Researcher: The target is the bacterial 3-hydroxyacyl-[acyl-carrier-protein] dehydratase FabZ.

Target sequence: MDHNEILELLPHRYPFLLVDRISDFVADESITCIKNCTINEPFFQGHFPGEPIMPGVLILEAMAQAGILFAKKTEPSLKDSLLVFAGMDKVKFRRPVRPGDQLLMKLTLLKKKANIWKMKGETFVDGKIVAEAELMAAVQKEE

Starting minibinder: SREERYLRREQRSFQRFFKKLRREIREEGGEDAEERLRFVRREYRSLMFLFRLAFESVRRREQ

Predicted complex (target, then binder):
């Protein structure tokens, strides 16, 4: 795992870069990524006073970033391509995420067809599922 | 910049997705439709807040 690799593959930066580490990768099959949720995350502002809870949609964005990493690692020719969130389905939020939680985000390939990558995303904290979704990313051509 | 171009495209994609999601909830209706719409609006605000901070960070980084 190499954090410089994340910076090379993802255009996201602070405060929108939501993947801290790649912990496992199997080409054409799956990737596992880590995001540490800390008390200093900017998205806790107003969410919620006296009770910080990570917004569910940002867990989904973090999984989408992990999916982009998966696609670019599986197909290195995509390294300089823009892969953009194209949609999600079957979204479920199972447990709240709070400061101190470490998100383990597992993305598994469901289907790739033309420029679309469809993946199943599952996020765990302490071995328990907190969120899941089917995610789609689309390869964009420059120009 | 590449970062800024990506942010704009992703923001637009989410805006379209949330617009479609709200429409679908209204069309389906049901006993909890208003609660689902409120939840979706809160999620959208949180996401758009983070996009705003990201765009501000791009401007600072490119000074």
């Amino acid at each position: 795992m190499d954090h410089n690799e994340i910076l090379e593959l993802l255009p996201h930066r602070y405060p929108f870069l939501l993947v801290d580490r790649i912990s496992d990768f199997v080409a054409d099959e799956s990737i596992t990524c880590i995001k540490n949720c800390t008390i200093n995350e900017p998205f806790f502002q107003g969410h919620f006073p006296g009770e910080p809870i990570m917004p569910g949609v940002l867990i989904l964005e973090a999984m989408a970033q992990a999916g982009i990493l998966f696609a670019k690692k599986t197909e290195p020719s995509l390294k300089d391509s823009l892969l953009v969130f194209a949609g999600m389905d079957k979204v479920k939020f199972r447990r709240p995420v709070r400061p101190g939680d470490q998100l383990l985000m597992k993305l598994t390939l469901l289907k790739k067809k033309a420029n679309i990558w469809k993946m199943k995303g599952e996020t765990f904290v302490d071995g328990k599922i907190v969120a899941e979704a089917e995610l789609m990313a689309a390869v964009q051509k420059e120009e | 910049s590449r970062e800024e171009r990506y942010l704009r495209r992703e923001q637009r994609s989410f805006q379209r997705f949330f617009k479609k999601l709200r429409r679908e909830i209204r069309e389906e209706g049901g006993e909890d439709a208003e609660e689902r719409l409120r939840f979706v609006r809160r999620e959208y605000r949180s996401l758009m807040f983070l996009f705003r901070l990201a765009f501000e960070s791009v401007r600072r980084r490119e000074q």

Modeller: All structures and outcomes here are computed predictions, not measurements, and real binding may differ.

Researcher: Round one makes Glu3Asp, Glu43Val and Ser46Leu in the binder. Glu3 touches the target's Arg13, Ser46 its Pro55, and Glu43 hydrogen-bonds to the backbone of its Gly56 and Val57. What happens?

Modeller: The design ranks far lower than the start, with no reliable placement on the target. Valine's side chain cannot make those hydrogen bonds, which may contribute.

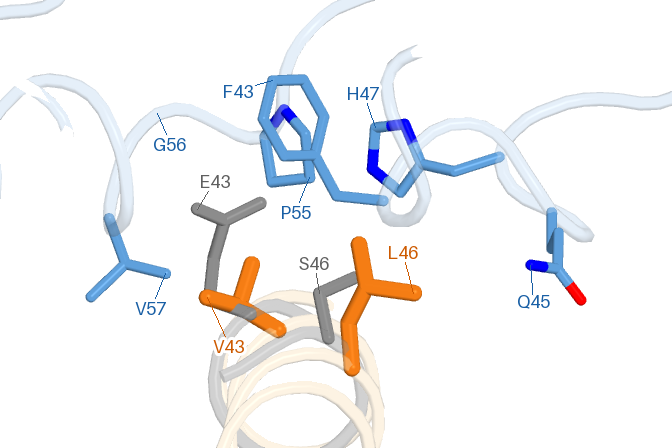
Glu43Val and Ser46Leu, overlaid on the earlier pose near target Pro55, Gly56 and Val57, with old side chains gray, new ones orange and target residues blue. Only one of the repeated predictions is pictured each time, with dashes for its possible hydrogen bonds; only those that persist from model to model count as bonds in the text.

Researcher: What about Arg2Asn with Glu43Leu? Arg2 bonds to the target's Ser81 backbone, near its like-charged Lys72.

Modeller: Binding is predicted to weaken sharply, and the pose is uncertain. Any relief of repulsion may be outweighed by losing Glu43's hydrogen bonds.

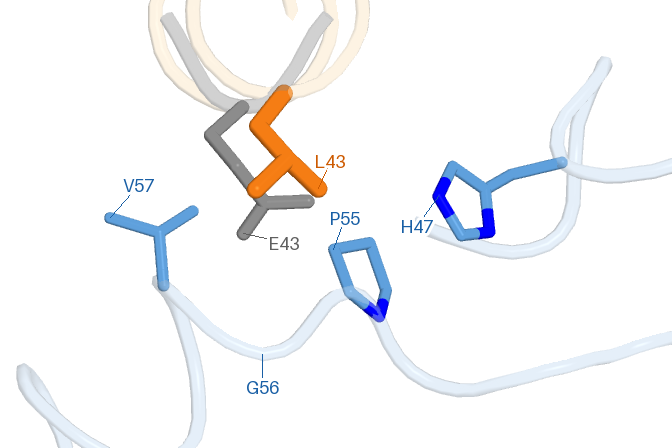
Glu43Leu beside target Gly56 and Val57.

Researcher: Next come Glu10Leu and Leu47His. Glu10 sits near the target's like-charged Glu61, and Leu47 rests against its Phe16 and Val57.

Modeller: This ranks much lower, without a trustworthy pose. Polar histidine may suit that hydrophobic patch poorly.

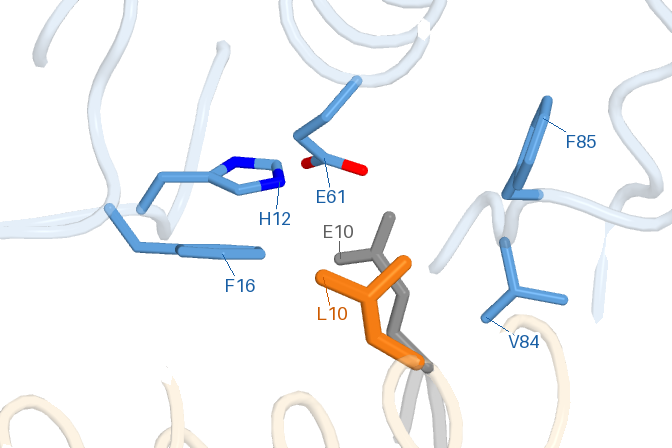
Glu10Leu near target His12, Phe16 and Glu61.

Researcher: And Arg9Gln with Phe39Leu? The old residues touch the target's Val84 and Phe93, respectively.

Modeller: The pair ranks lower. Gln9 keeps Val84, but Leu39 makes no lasting contact, perhaps lacking the ring's reach. The binder's Leu53 also loses target Pro42.

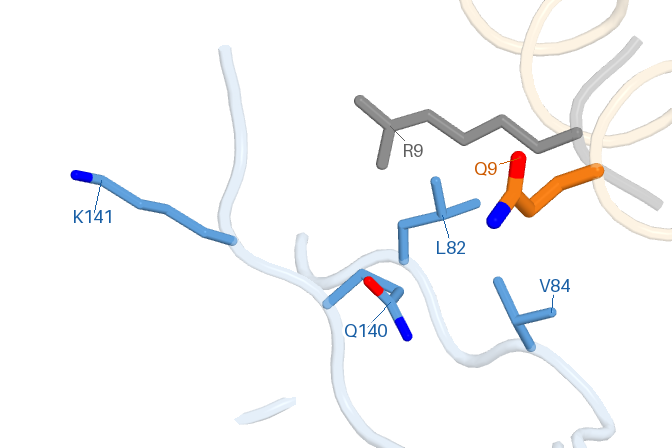
Arg9Gln beside target Val84.

Researcher: Round five tries Arg9Ile and Leu53Phe, at those same contacts with Val84 and Pro42.

Modeller: It is predicted to strengthen binding and becomes the running best. Ile9 keeps Val84, while Phe53 spreads across the target's Tyr14, Pro15 and Pro42. Aromatic rings pack well against proline, a plausible benefit, though either replacement could be responsible.

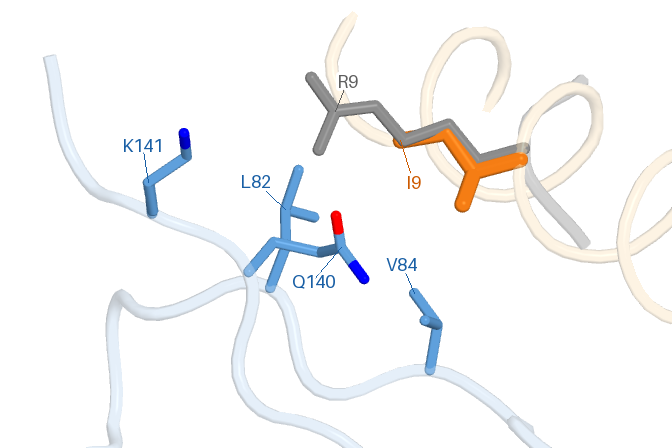
Arg9Ile near target Leu82, Val84 and Gln140.

Researcher: From there, how do Tyr6Trp and Leu50Ile fare? Tyr6 touches the target's Pro11, His12 and Leu82 through Val84, bonding to Leu83's backbone. Leu50 nestles among its Pro15, Phe16, Pro42 and Leu58.

Modeller: They rank far lower, with no dependable pose. Extra bulk at 6 or altered branching at 50 might spoil a close fit.

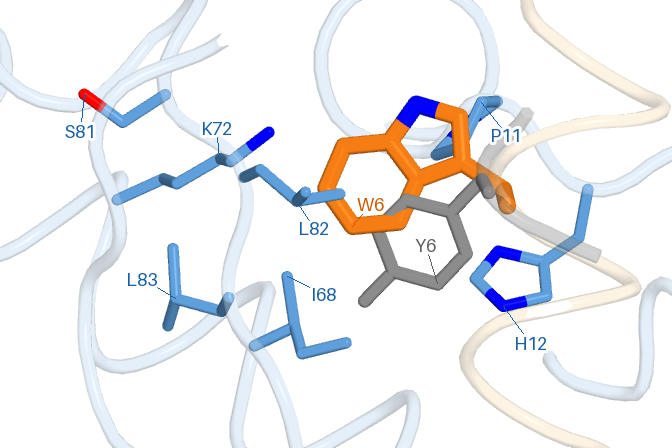
Tyr6Trp among target Pro11, His12, Leu82 and Leu83.

Researcher: Now Leu7Ile and Glu10Val. Leu7 leans on target Phe16, and in the running best Glu10 hydrogen-bonds to target His12.

Modeller: Predicted binding weakens greatly. Val10 trades that bond for contact with Phe16, but Ile7 only grazes the ring, and the binder's Leu47 and Ala54 lose it. Looser packing around Phe16 may be the cost.

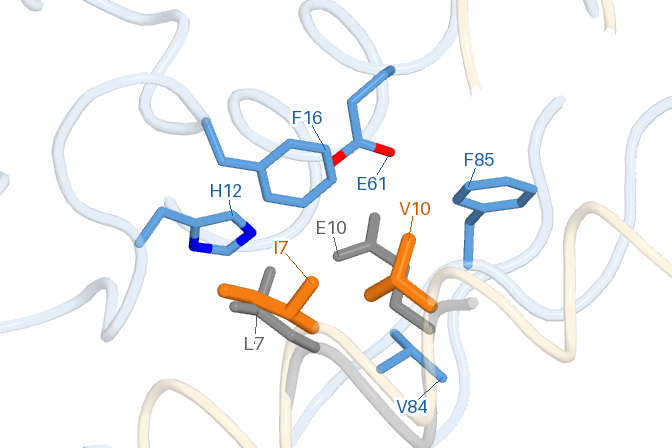
Glu10Val and Leu7Ile near target His12 and Phe16.

Researcher: Suppose Glu10Val comes with Phe49Leu and Leu50His? Phe49 now lies against target Pro42, which Leu50 also touches.

Modeller: That ranks far below the running best. His50 keeps leucine's partners, adds target Phe43 and bonds to Pro15's backbone, but Leu49 has no stable contact. One hydrogen bond may not repay burying a polar ring.

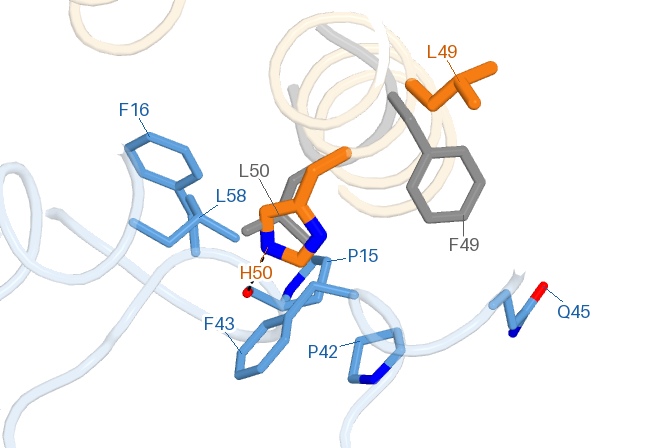
Leu50His and Phe49Leu near target Pro15, Phe16 and Pro42.

Researcher: Round nine combines Glu10Arg, Phe51Trp and Ala54Phe. Glu10 neighbours the target's Glu61, Phe51 touches its Phe16, and Ala54 its Pro15 and Phe16.

Modeller: The ranking falls steeply. Arg10 forms a salt bridge with Glu61, and both new rings retain the old contacts. However, the binder's Ser13 loses its hydrogen bond to target Phe85, and Phe14 its packing there, so the added bulk may displace the first helix.

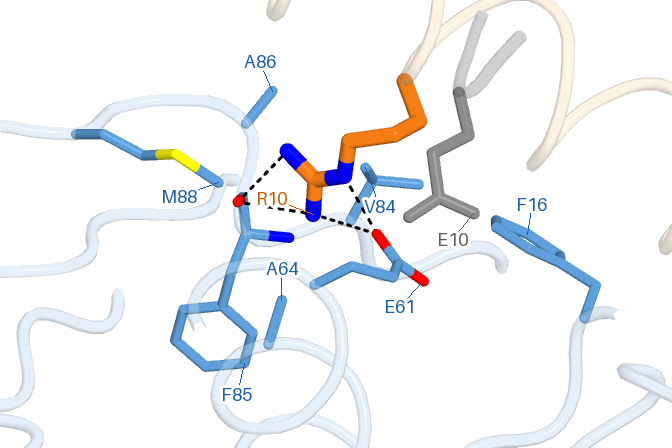
Glu10Arg near target Glu61 and Phe85.

Researcher: What of Glu10Asp and Phe17Ile? Glu10 has its His12 bond, and Phe17 rests on target Met88.

Modeller: Much weaker binding is predicted, and the placement is unresolved. Aspartate keeps the negative charge with less reach, and isoleucine may cover Met88 poorly.

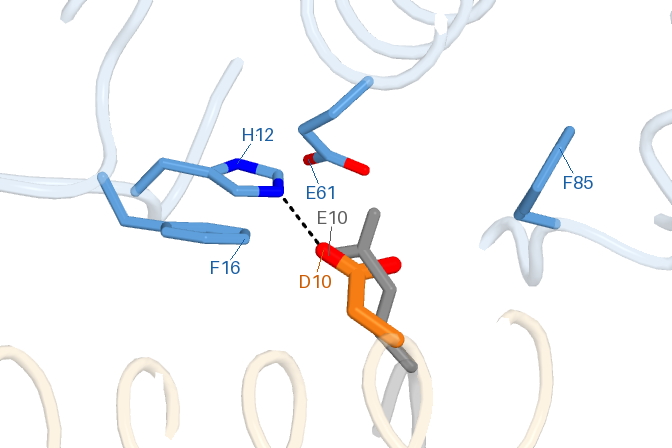
Glu10Asp near target His12 and Glu61.

Researcher: Then Leu50Tyr and Ala54Tyr, where both old residues touch target Pro15 and Phe16?

Modeller: These rank far lower, with no credible pose. Two large rings a helical turn apart may crowd the site.

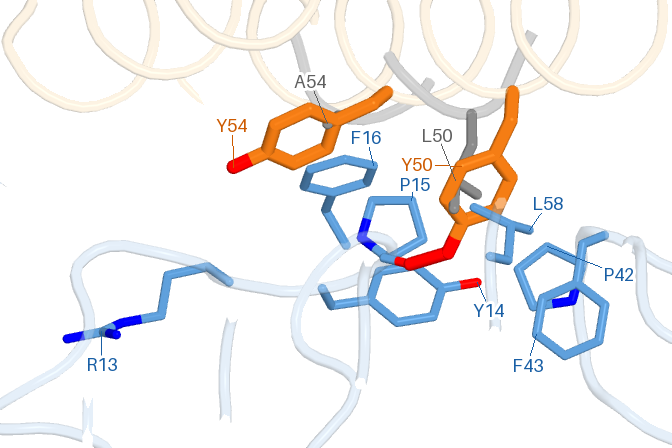
Leu50Tyr and Ala54Tyr near target Pro15, Phe16 and Pro42.

Researcher: How about Phe17Val and Glu43Val, at the contacts with target Met88 and the Gly56 and Val57 backbone?

Modeller: Binding is expected to weaken substantially, and no pose is convincing. Every design lacking Glu43 has dropped, suggesting its hydrogen bonds anchor the second helix, though it never changes alone.

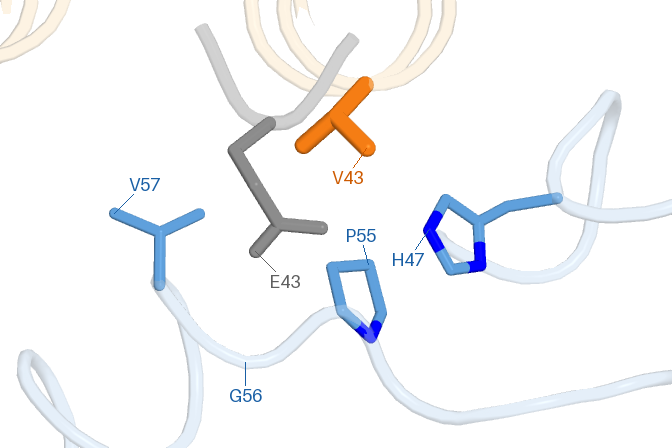
Glu43Val beside target Gly56 and Val57.

Researcher: Round thirteen brings Leu7Gln and Phe53Tyr. Leu7 meets the target's Phe16, and Phe53 its Tyr14, Pro15 and Pro42.

Modeller: It ranks much lower. Tyr53 keeps its packing and adds a hydrogen bond to Tyr14, but Gln7 hardly reaches Phe16, which the binder's Leu47 also loses. As with Ile7, poorer coverage of that ring is a possible cause.

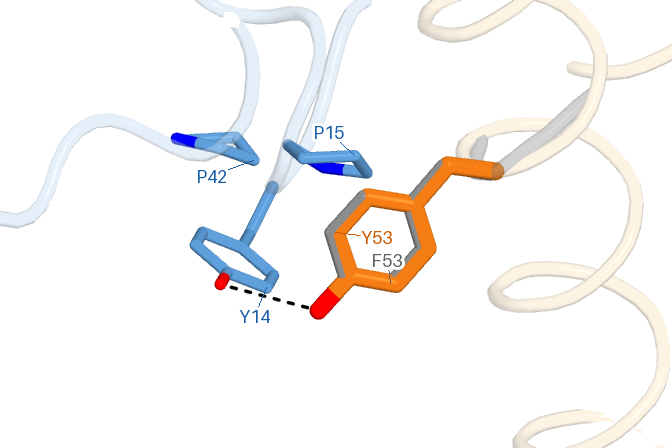
Phe53Tyr beside target Tyr14, Pro15 and Pro42.

Researcher: And Leu47Phe, Phe49His and Phe53Met? Leu47 touches target Phe16 and Val57, while both phenylalanines meet Pro42.

Modeller: A large weakening of binding is predicted. Phe47 adds target Leu58, but His49 leaves Pro42 to bond with target Gln45, and Met53 keeps only Pro42. Losing aromatic cover over the prolines may outweigh the gains.

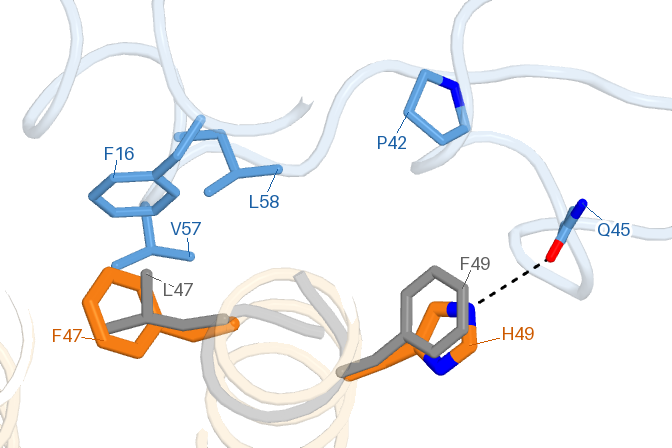
Leu47Phe and Phe49His near target Phe16, Pro42, Gln45 and Val57.

Researcher: Next are Tyr6Gln and Glu10Thr. Tyr6 spans the target from Pro11 to Val84, and Glu10 bonds to His12 beside Glu61.

Modeller: This ranks higher, so both replacements enter the running best. Gln6 keeps Pro11, His12 and the Leu83 backbone bond, while Thr10 just brushes Phe16 and Glu61. Smaller polar residues may let the helix settle, since the binder's Ile9 gains target Leu82 and Phe14 gains Val57. Charge relief could help, but other designs without an acid at 10 rank lower.

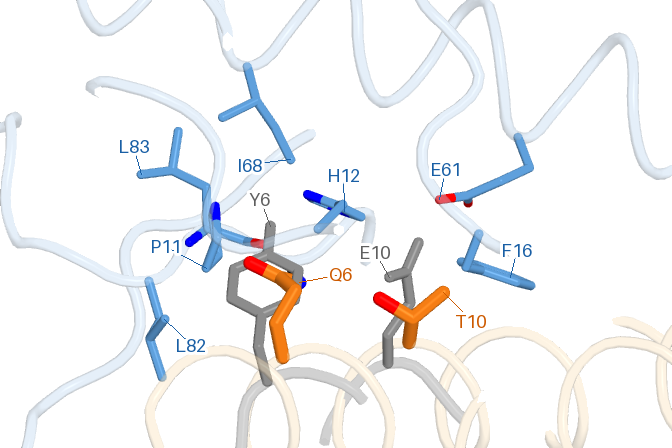
Tyr6Gln and Glu10Thr near target Pro11, His12, Glu61 and Leu83.

Researcher: On that design, what do Ser46Ile and Leu50Glu do? Ser46 touches target Pro55, and Leu50 fills its hydrophobic pocket.

Modeller: They rank far lower. Ile46 adds target His47, but Glu50 loses Pro15, Phe16 and Pro42, touching only Phe43 and Leu58. A charge is probably costly in such nonpolar surroundings.

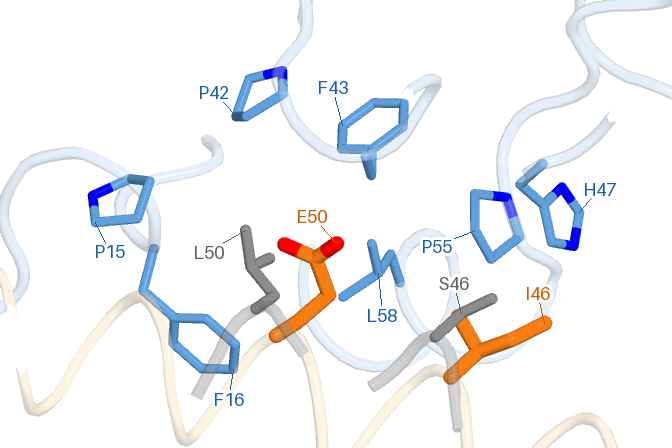
Leu50Glu and Ser46Ile near target Phe16, Phe43, Pro55 and Leu58.

Researcher: What about Phe14Trp, Leu47Met and Phe51Leu? Phe14 touches the target's Val57, Glu61 and Met88, Leu47 its Phe16 and Val57, and Phe51 its Phe16.

Modeller: They are predicted to strengthen binding and are carried forward. Trp14 adds target Leu60 and Phe85 and hydrogen-bonds to Glu61. Met47 extends to Leu58 and Glu61, while Leu51 keeps Phe16. Tryptophan's broad ring and NH donor seem suited to a hydrophobic surface bordering an acid, and flexible methionine may fill the adjoining space, but their contributions cannot be separated.

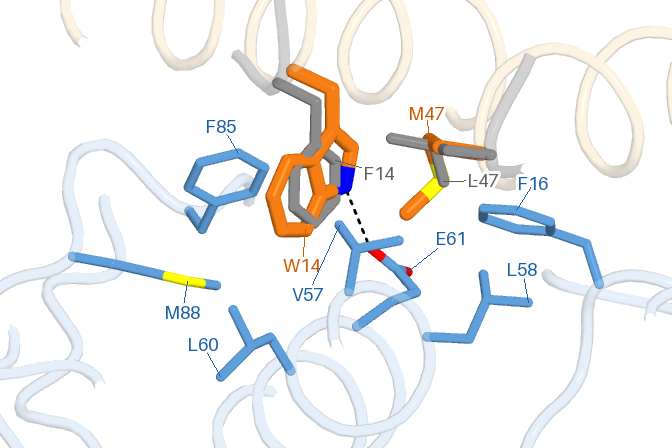
Phe14Trp and Leu47Met near target Val57, Leu58, Glu61 and Phe85.

Researcher: Which design is best overall?

Modeller: That one, carrying Tyr6Gln, Arg9Ile, Glu10Thr, Phe14Trp, Leu47Met, Phe51Leu and Leu53Phe. It ranks far higher than the start, with a confidently predicted interface.

Final sequence: SREERQLRITQRSWQRFFKKLRREIREEGGEDAEERLRFVRREYRSMMFLLRFAFESVRRREQ

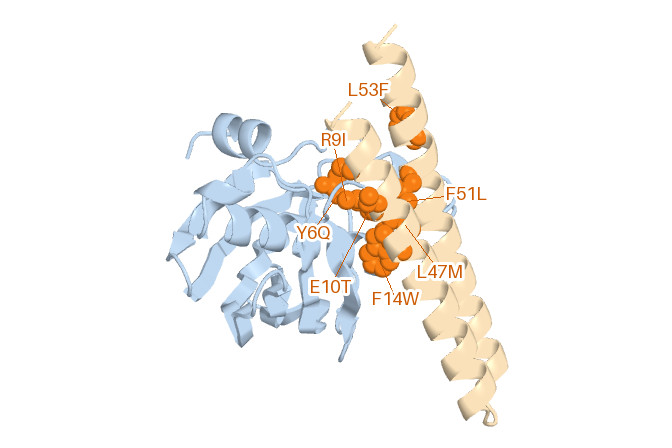
The final complex, with the target pale blue, the binder pale orange and side chains that differ from the start as orange spheres.

Researcher: So what does this target want from a binder?

Modeller: Since replacements always come in groups, individual preferences are inferred. The predictions favor aliphatic packing around the target's Phe16, from Leu7, Met47, Leu50, Leu51 and a small Ala54. They favor the binder's Phe49 and Phe53 over target Pro42, Phe39 against Phe93, Trp14 and Phe17 near Phe85, and Ile9 on Val84.

The favored polar contacts are Glu43 to the target's Gly56 and Val57 backbone, Gln6 to its Leu83 backbone, Ser13 to its Phe85 backbone and Trp14 to its Glu61, with a small, neutral threonine at 10.

The predictions discourage hydrophobic residues at binder position 43, polar or bulky ones at 50, large rings at 54, smaller side chains at 17 or 39, and new hydrogen bonds or salt bridges gained at the expense of existing packing.